The target was a bacterial Roadblock/LAMTOR2 domain-containing protein.

Target sequence: MNVAKLNAAVEGLKTNLGECLLSTAIAMNIDGQSIAGFNANAKFAALIVKVINIINDAAKISGLPQIGRYATFDLQNDRVLVVLPLGEYIWGILLDSTKTQMGLLLNIEIPAAIDAFADAIS

Starting minibinder, 92 residues: SSKLTREQRRHARRLQRELRRVKSKKQKDVTEGDLDRLAEAFLDFVEAVGFPEDEQETAESAAKLLRKDGRTNPTLMKAIMSYMERLLEAAQ

A model of the two together, with the target as the first chain:
């Protein structure tokens, strides 16, 4: 893992999303510890890890597939949370939905973030 | 056999040419004209194929971003061009 590249991936996301981005964190799946982020606290990092694992556990019990590339959550107060399961890491991205174009986000911004992360951990 | 009409194939080929042109250049050599031609070819292709309205809106936003920020943001330019390639593939 290259810490400088990881921080650059977060900075790239900030640049690409601009005012749309409210908070982001990359946390370790095992314990929820944040290793990179922007405007996020330990509670946010713990939340994104908990959410993915609760859903994946429930899916396993029900015989459904695990979460694929991402999960999106439409939240109250004009928020969208996108959570990326990245193996040992979870990347959470909190957005202002009034400033988000979902097509652009899912087709361009999220794939760009995933690619930047993959480069950081190679 | 092809899923595309003659007219749609013409637009797809133009978009493929413009993608190849930009891909063959180093980032520093990509001009505003290059990205403008690519964006035009992309939007013409999307309209000719008749993708759903929400896809056309996304394509318009992507083209606008490409023109605005593509030269100075290589990661964004690459992601947008990959999106264009996925739509080309989906249309065939």
């Amino acid at each position: 893992m290259n810490v400088a590249k990881l921080n650059a991936a977060v900075e790239g996301l900030k640049t690409n999303l601009g005012e749309c981005l409210l908070s982001t964190a990359i946390a370790m799946n095992i314990d929820g510890q944040s290793i990179a982020g922007f405007n996020a606290n330990a509670k946010f990092a713990a939340l994104i890890v908990k959410v993915i694992n609760i859903i994946n556990d429930a899916a396993k019990i029900s015989g459904l597939p695990q979460i694929g590339r991402y999960a999106t959550f439409d939240l109250q107060n004009d928020r969208v949370l996108v959570v990326l399961p990245l193996g040992e890491y979870i990347w959470g991205i909190l957005l202002d939905s009034t400033k988000t174009q979902m097509g652009l986000l899912l087709n361009i911004e999220i794939p760009a973030a995933i690619d930047a992360f993959a480069d950081a951990i190679s | 056999s092809s899923k595309l009409t003659r007219e749609q194939r013409r637009h797809a080929r133009r978009l493929q040419r413009e993608l190849r042109r930009v891909k063959s250049k180093k980032q520093k050599d990509v001009t505003e004209g290059d990205l403008d031609r690519l964006a035009e070819a992309f939007l013409d292709f999307v309209e000719a194929v008749g993708f759903p309205e929400d896809e056309q809106e996304t394509a318009e936003s992507a083209a606008k971003l490409l023109r605005k920020d593509g030269r100075t943001n290589p990661t964004l330019m690459k992601a947008i061009m990959s999106y264009m390639e996925r739509l080309l593939e989906a249309a065939q």

The site was mostly helical. It ran from the target's loop residue Gln101, across a nonpolar patch at Gly103, Leu104 and Ile108, to a stretch mixing alanines with the acidic Glu109, Asp115 and Asp119, with Asn16 alongside. All structures and effects on binding described here came from computational prediction, and none from laboratory measurement.

On helix 3 of the starting binder, Thr58 rested on target Gly103, Ser61 and Leu65 lay against Leu104, and Ser61 hydrogen-bonded to Gln101. The binder's loop residue Asn73 hydrogen-bonded to target Asn16. On helix 4, Thr75 and Ala79 met target Ala112, while Ala79, Ile80 and Tyr83 gathered around Ile108, and Tyr83 and Arg86 engaged Asn107. Each variant was made from, and compared with, the best design so far, called the template.

## Variant 1: L65P+A79I

For the L65P+A79I variant, the predicted affinity declined sharply. Binder Leu65 had covered target Leu104, and Ala79 had fitted against Ile108 and Ala112, but the variant could not be placed reliably. Proline may have disrupted helix 3, or isoleucine may have crowded a close contact. Neither replacement was kept.

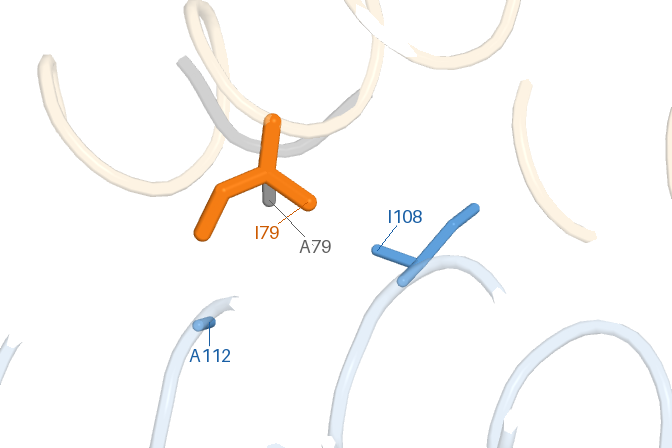
A79I beside target Ile108 and Ala112, with the old side chain gray, the new one orange and target residues blue. Here and below, any dashes link polar atoms that lie close in one sampled model; the text counts only contacts that most of the models share.

## Variant 2: T58K+I80M

The binder was altered by T58K+I80M, and its modelled grip was greatly loosened. Binder Thr58 had sat on target Gly103 and Ile80 on Ile108, and no dependable binding arrangement remained. Glycine allows a close approach that may leave little room for lysine, though the flexible methionine could also have been responsible. The template was unchanged.

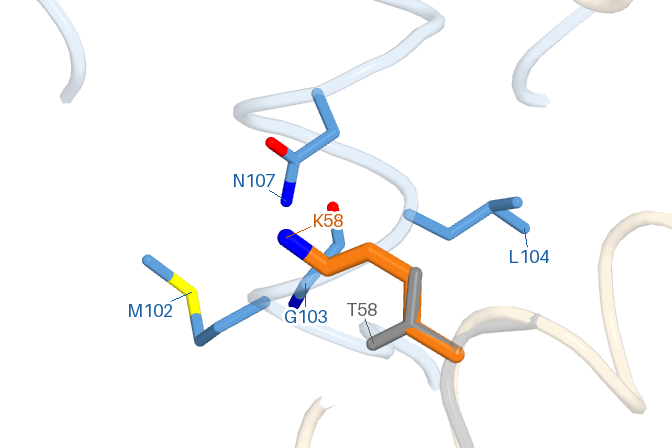
T58K laid onto the earlier design's pose, near target Gly103, Leu104 and Asn107.

## Variant 3: L76Y

Tried L76Y; binding to the target rose, per model. On binder helix 4, Leu76 had only grazed target Asn16, Ile108 and Glu109. Tyrosine settled against all three plus Ala112, and hydrogen-bonded to Glu109. Its ring probably filled space that leucine left open, with a hydroxyl suited to the polar edge of the patch. Binder Lys78 also gained a salt bridge to target Asp115. This variant became the template.

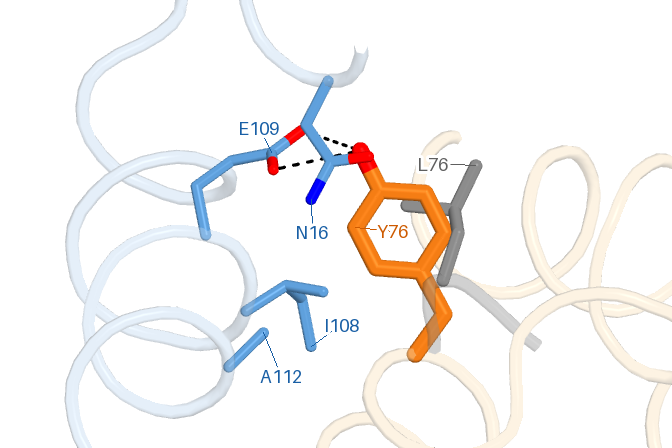
L76Y among target Asn16, Ile108, Glu109 and Ala112.

## Variant 4: S61L

It seemed that S61L, placed in the template, was highly unfavorable to predicted binding. Binder Ser61 had hydrogen-bonded to target Gln101 while touching Leu104, and with leucine no trustworthy complex emerged. The lost hydroxyl, the added bulk or both probably outweighed any benefit of a nonpolar group near Leu104. Serine stayed.

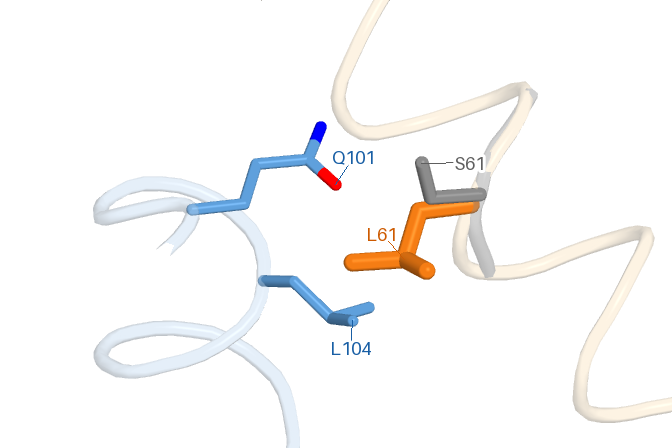
S61L laid onto the earlier design's pose, with target Gln101 and Leu104.

## Variant 5: Y76N+A79R

For the Y76N+A79R variant, the computed affinity fell steeply, and the binder's position became uncertain. Asparagine was probably too short to reproduce the contacts of binder Tyr76, including its bond to target Glu109. Arginine put a large, charged group where binder Ala79 had met the nonpolar Ile108 and Ala112. Either could have caused the loss, and both were dropped.

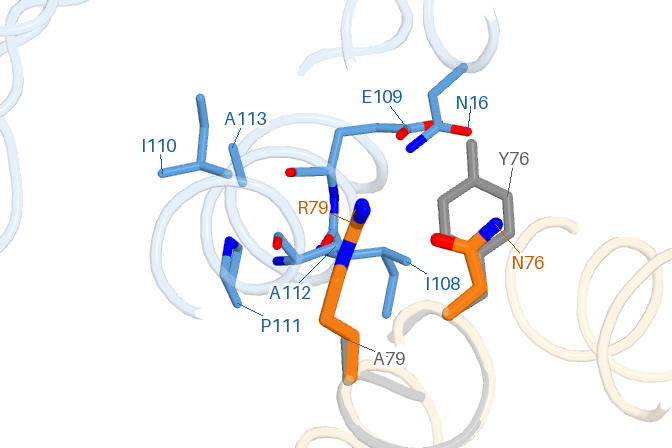
Y76N+A79R laid onto the earlier design's pose, near target Asn16, Ile108, Glu109 and Ala112.

## Variant 6: S61Q+I80W

The replacements S61Q+I80W loosened the binder's predicted grip severely. Binder Gln61 touched target Gln101 but lacked serine's hydrogen bond and its contact with Leu104. The backbone bond from binder Glu57 to Gln101 also disappeared, while Trp80 still lay on target Ile108. The larger side chains may have prevented close seating, and the template was retained.

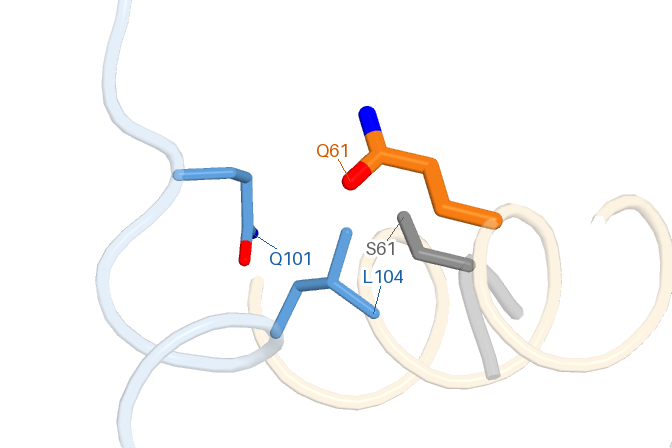
S61Q beside target Gln101 and Leu104.

## Variant 7: L65V+R86S

Tried L65V+R86S; modelled binding dropped a long way. Binder Val65 no longer held target Leu104, and Ser86 lost arginine's hydrogen bond to the Asn107 backbone. Both side chains appeared too short to reach their partners. Removing a positive charge from near target Arg69 evidently did not compensate, and the pair was set aside.

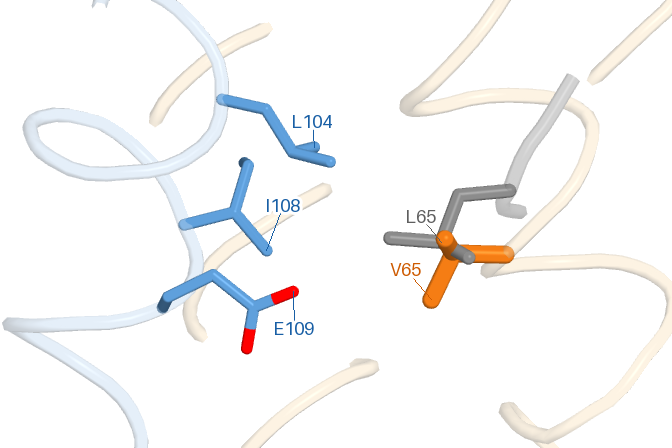
L65V with target Leu104, Ile108 and Glu109.

## Variant 8: L65F

Placed in the template, L65F appeared strongly unfavorable to computed binding. Phenylalanine still met target Leu104, as leucine had, but binder Thr75 lost contact with target Ala112. The rigid ring may have shifted the binder, which suggested that shape mattered here as well as nonpolar character. Leucine was kept.

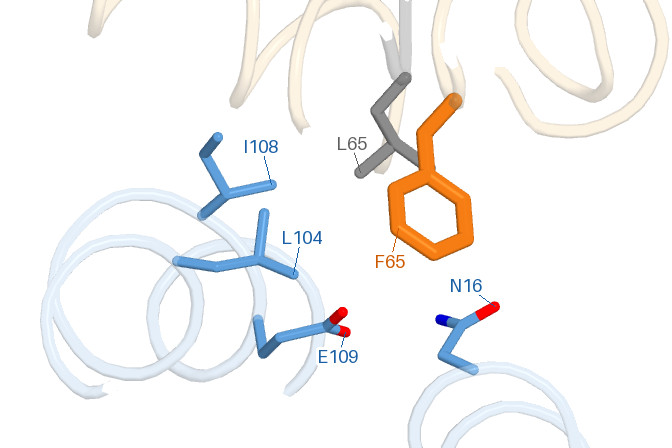
L65F with target Asn16, Leu104, Ile108 and Glu109.

## Variant 9: Q16K+Y76R

For the Q16K+Y76R variant, the predicted affinity declined. Binder position 16, on helix 1, had no lasting target contact in either form. Arg76 formed a salt bridge with target Glu109 and bonded to the Asn16 backbone, but gave up tyrosine's packing against Ile108 and Ala112. Binder Glu57 and Lys78 also lost their links to Gln101 and Asp115. The new charge pair apparently could not cover these losses, and the template stood.

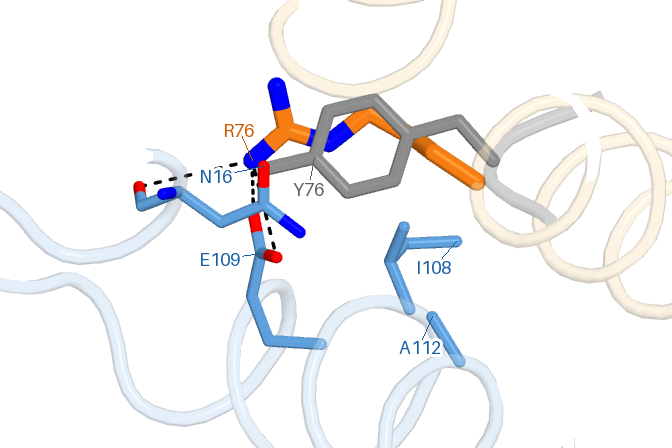
Y76R among target Asn16, Ile108, Glu109 and Ala112.

## Variant 10: L65I+Y76K

The binder was altered by L65I+Y76K, which greatly weakened its expected grip. Ile65 kept the contact with target Leu104, now joined by binder Thr58, but Lys76 engaged only Asn16. Binder Glu57, Ala62 and Thr75 lost their respective links to Gln101, Ile108 and Ala112. Such scattered changes suggested a shift in seating, attributable to either replacement. Neither was carried forward.

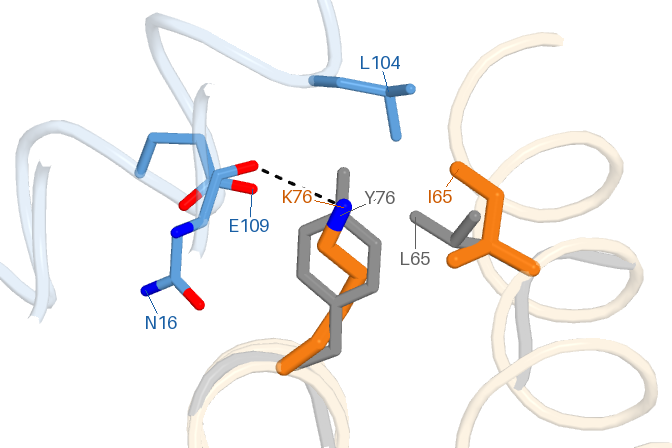
L65I+Y76K near target Asn16, Leu104 and Glu109, with the old binder laid onto the new pose.

## Variant 11: E57Y

Tried E57Y; binding held about steady, per model. On binder helix 3, the backbone hydrogen bond from Glu57 to target Gln101 gave way to tyrosine resting against the same residue. This looked like an even trade, and the template kept glutamate.

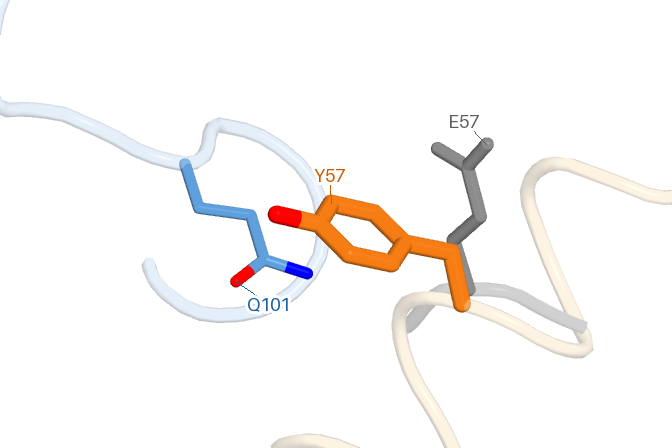
E57Y beside target Gln101.

## Variant 12: Y76I+R86W

It seemed that Y76I+R86W was unfavorable to predicted binding. Of tyrosine's target partners, binder Ile76 retained only Asn16. Trp86 merely brushed target Asn107, whose backbone arginine had bonded, and binder Glu57 and Ala62 lost their links to Gln101 and Ile108. The more hydrophobic side chains apparently surrendered hydrogen bonds without adding useful packing. Both were discarded.

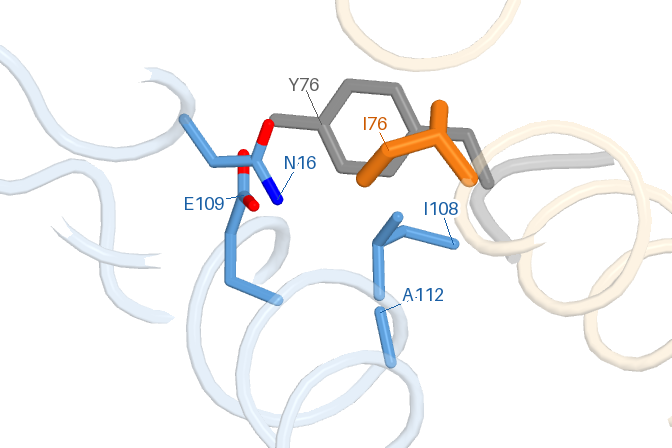
Y76I among target Asn16, Ile108, Glu109 and Ala112.

## Variant 13: R21K+T75R

For the R21K+T75R variant, the computed affinity improved. Binder Thr75 had touched only target Ala112. Arg75 stretched over Ala112 and Ala116, bonded to the Asp115 backbone and formed salt bridges with Asp115 and Asp119. Its long stem and charged tip thus matched a low, nonpolar surface ending in acids. Binder Asn73 lost its bond to Asn16, and Ala79 its contact with Ala112.

Binder position 21 made no stable target contact, so T75R was the likelier cause, although it was not tested alone. Both replacements entered the template.

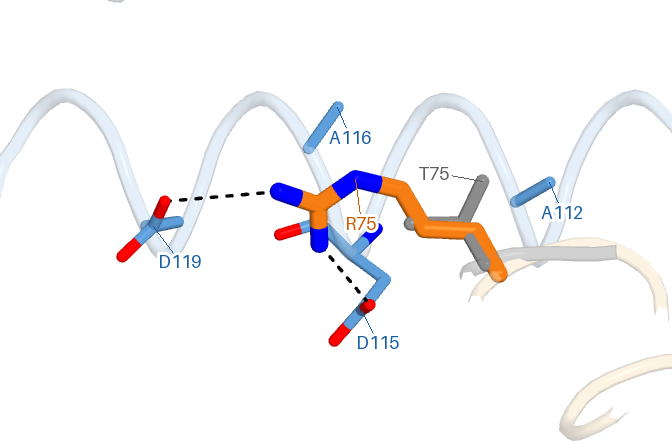
T75R with target Ala112, Asp115, Ala116 and Asp119.

## Variant 14: R75K+Y76L

The binder was altered by R75K+Y76L, and its modelled grip was loosened. Lys75 kept both salt bridges but lost the target's two alanines and the Asp115 backbone bond. Leu76 made only glancing contacts, with no bond to Glu109. Binder Asn73 and Ala79 regained Asn16 and Ala112, while Arg86 lost a bond to Asn107. Charge pairing alone seemed insufficient, and the template was unchanged.

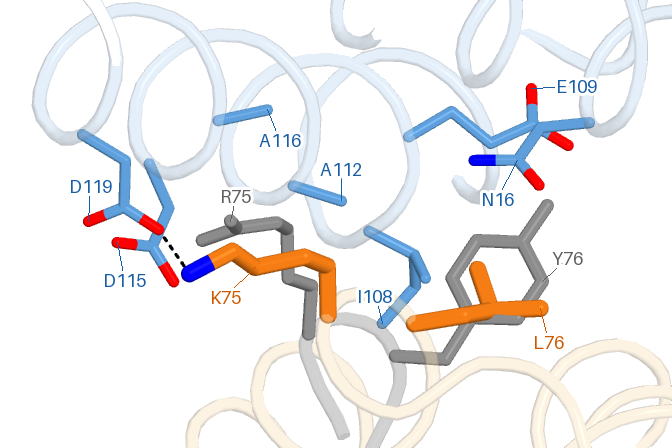
R75K+Y76L near target Asn16, Glu109, Ala112, Asp115 and Asp119.

## Variant 15: K28E+Y76L

Tried K28E+Y76L; predicted binding stayed roughly level. Binder loop position 28 had no persistent target contact before or after. Leu76 only skimmed target Asn16 and Ile108, and binder Glu57, Ala62 and Arg86 lost interactions. Renewed contacts from binder Asn73 to Asn16 and from Ala79 to Ala112 may have compensated. Neither replacement was adopted.

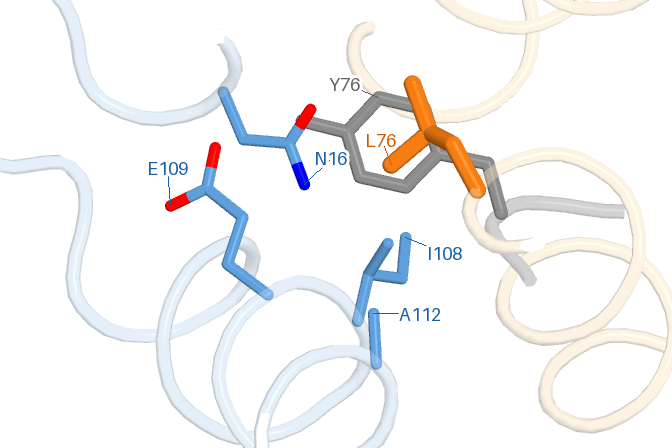
Y76L among target Asn16, Ile108, Glu109 and Ala112.

## Variant 16: Q8G+V30I

In the template, Q8G+V30I seemed inconsequential for computed binding. Neither binder position, 8 on helix 1 or 30 in a loop, engaged the target in either form. Binder Glu57 lost its bond to target Gln101 and Arg86 came near the like-charged target Arg69, at no evident cost. The template remained as before.

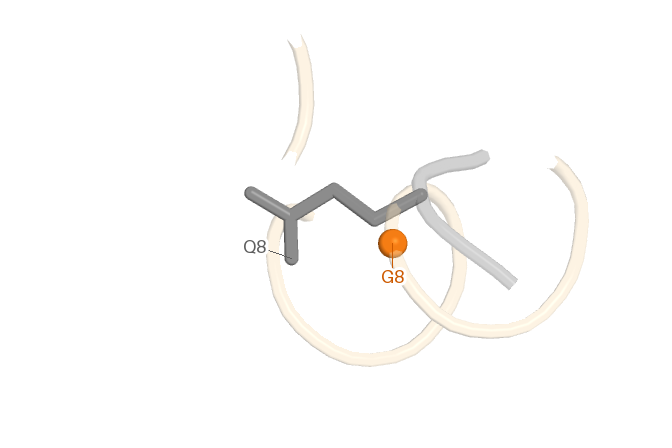
Q8G, with no target residue close enough to be drawn.

## Variant 17: Y76L

For Y76L alone, the predicted affinity held about steady. Tyrosine's packing and bond to target Glu109 gave way to faint contact with Asn16 and Ile108. Binder Asn73 and Ala79 again recovered contacts as Ala62 and Arg86 lost some. Tyrosine stayed, although it apparently mattered less once Arg75 was present. This also pointed to R75K as the source of the decline in variant 14.

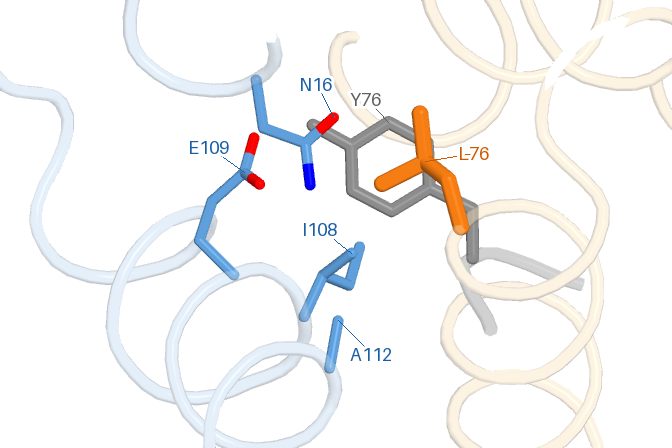
Y76L beside target Asn16, Ile108, Glu109 and Ala112.

## Variant 18: L88I

The binder was altered by L88I, and its modelled grip was greatly loosened. Neither side chain at this helix 4 position made steady contact with the target, so direct contacts did not explain the result. Binder Ala62 lost target Ile108, and Arg75 its bond to the Asp115 backbone, perhaps because isoleucine disturbed the binder's own packing. Leucine was retained.

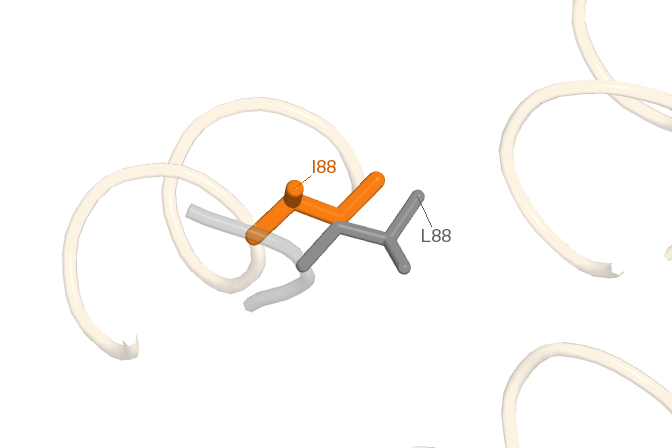
L88I, with no target residue near enough to be drawn.

## Variant 19: A79G+R86K

Tried A79G+R86K; binding dropped sharply, per model. Binder Gly79 only grazed target Asn107 and Ile108, where alanine had rested against Ile108. Lys86 kept a hydrogen bond to Asn107 but lost the one to its backbone. Binder Ala62 also left Ile108, and Arg75 lost its backbone bond to Asp115. Glycine may have left a gap or destabilized helix 4, though lysine's share could not be separated. Neither was kept.

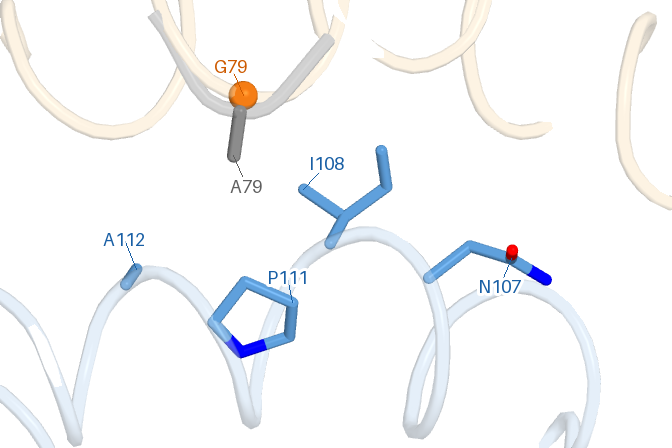
A79G with target Asn107, Ile108, Pro111 and Ala112.

## The final design

The best design was variant 13, carrying R21K+T75R+L76Y relative to the start, and it was predicted to bind far better than the starting binder.

Final sequence: SSKLTREQRRHARRLQRELRKVKSKKQKDVTEGDLDRLAEAFLDFVEAVGFPEDEQETAESAAKLLRKDGRTNPRYMKAIMSYMERLLEAAQ

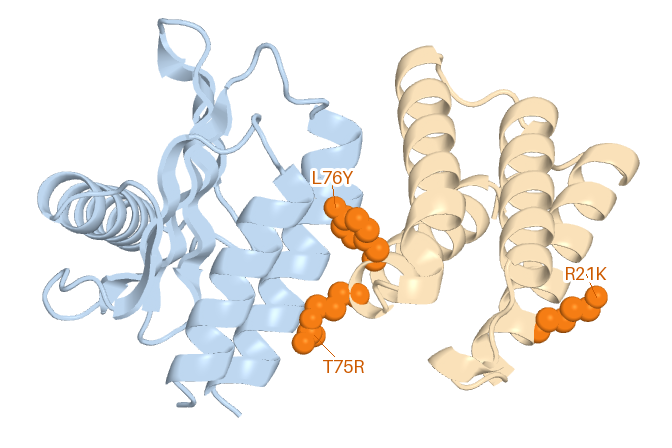
The whole final complex, with the target pale blue, the binder pale orange and side chains that differ from the start as orange spheres.

## What this target wants

The predictions favored a close fit of binder helices 3 and 4 over target Gly103, Leu104 and Ile108, supplied by Thr58, Ser61, Ala62, Leu65, Ala79, Ile80 and Tyr83. Single replacements supported a small hydrogen-bonding residue at 61, facing target Gln101, and leucine at 65. Changes at 58, 79, 80 and 86 all fared poorly but came only in pairs, so the case for keeping those residues, including Arg86 with its bonds to target Asn107, was less direct.

The predicted gains came beside that core. Binder position 75 favored arginine, which could both cover target Ala112 and Ala116 and pair with Asp115 and Asp119, supported by binder Lys78. Position 76 favored tyrosine, combining broad packing with a bond to target Glu109, although leucine did about as well alongside Arg75.

The predictions argued against extra bulk or shortened side chains in the core, proline or glycine at its helical contacts, and lysine as a stand-in for the interface arginines. The replacements tried on helix 1 and the nearby loop appeared to matter little, but Leu88 was best preserved even though it made no steady contact with the target.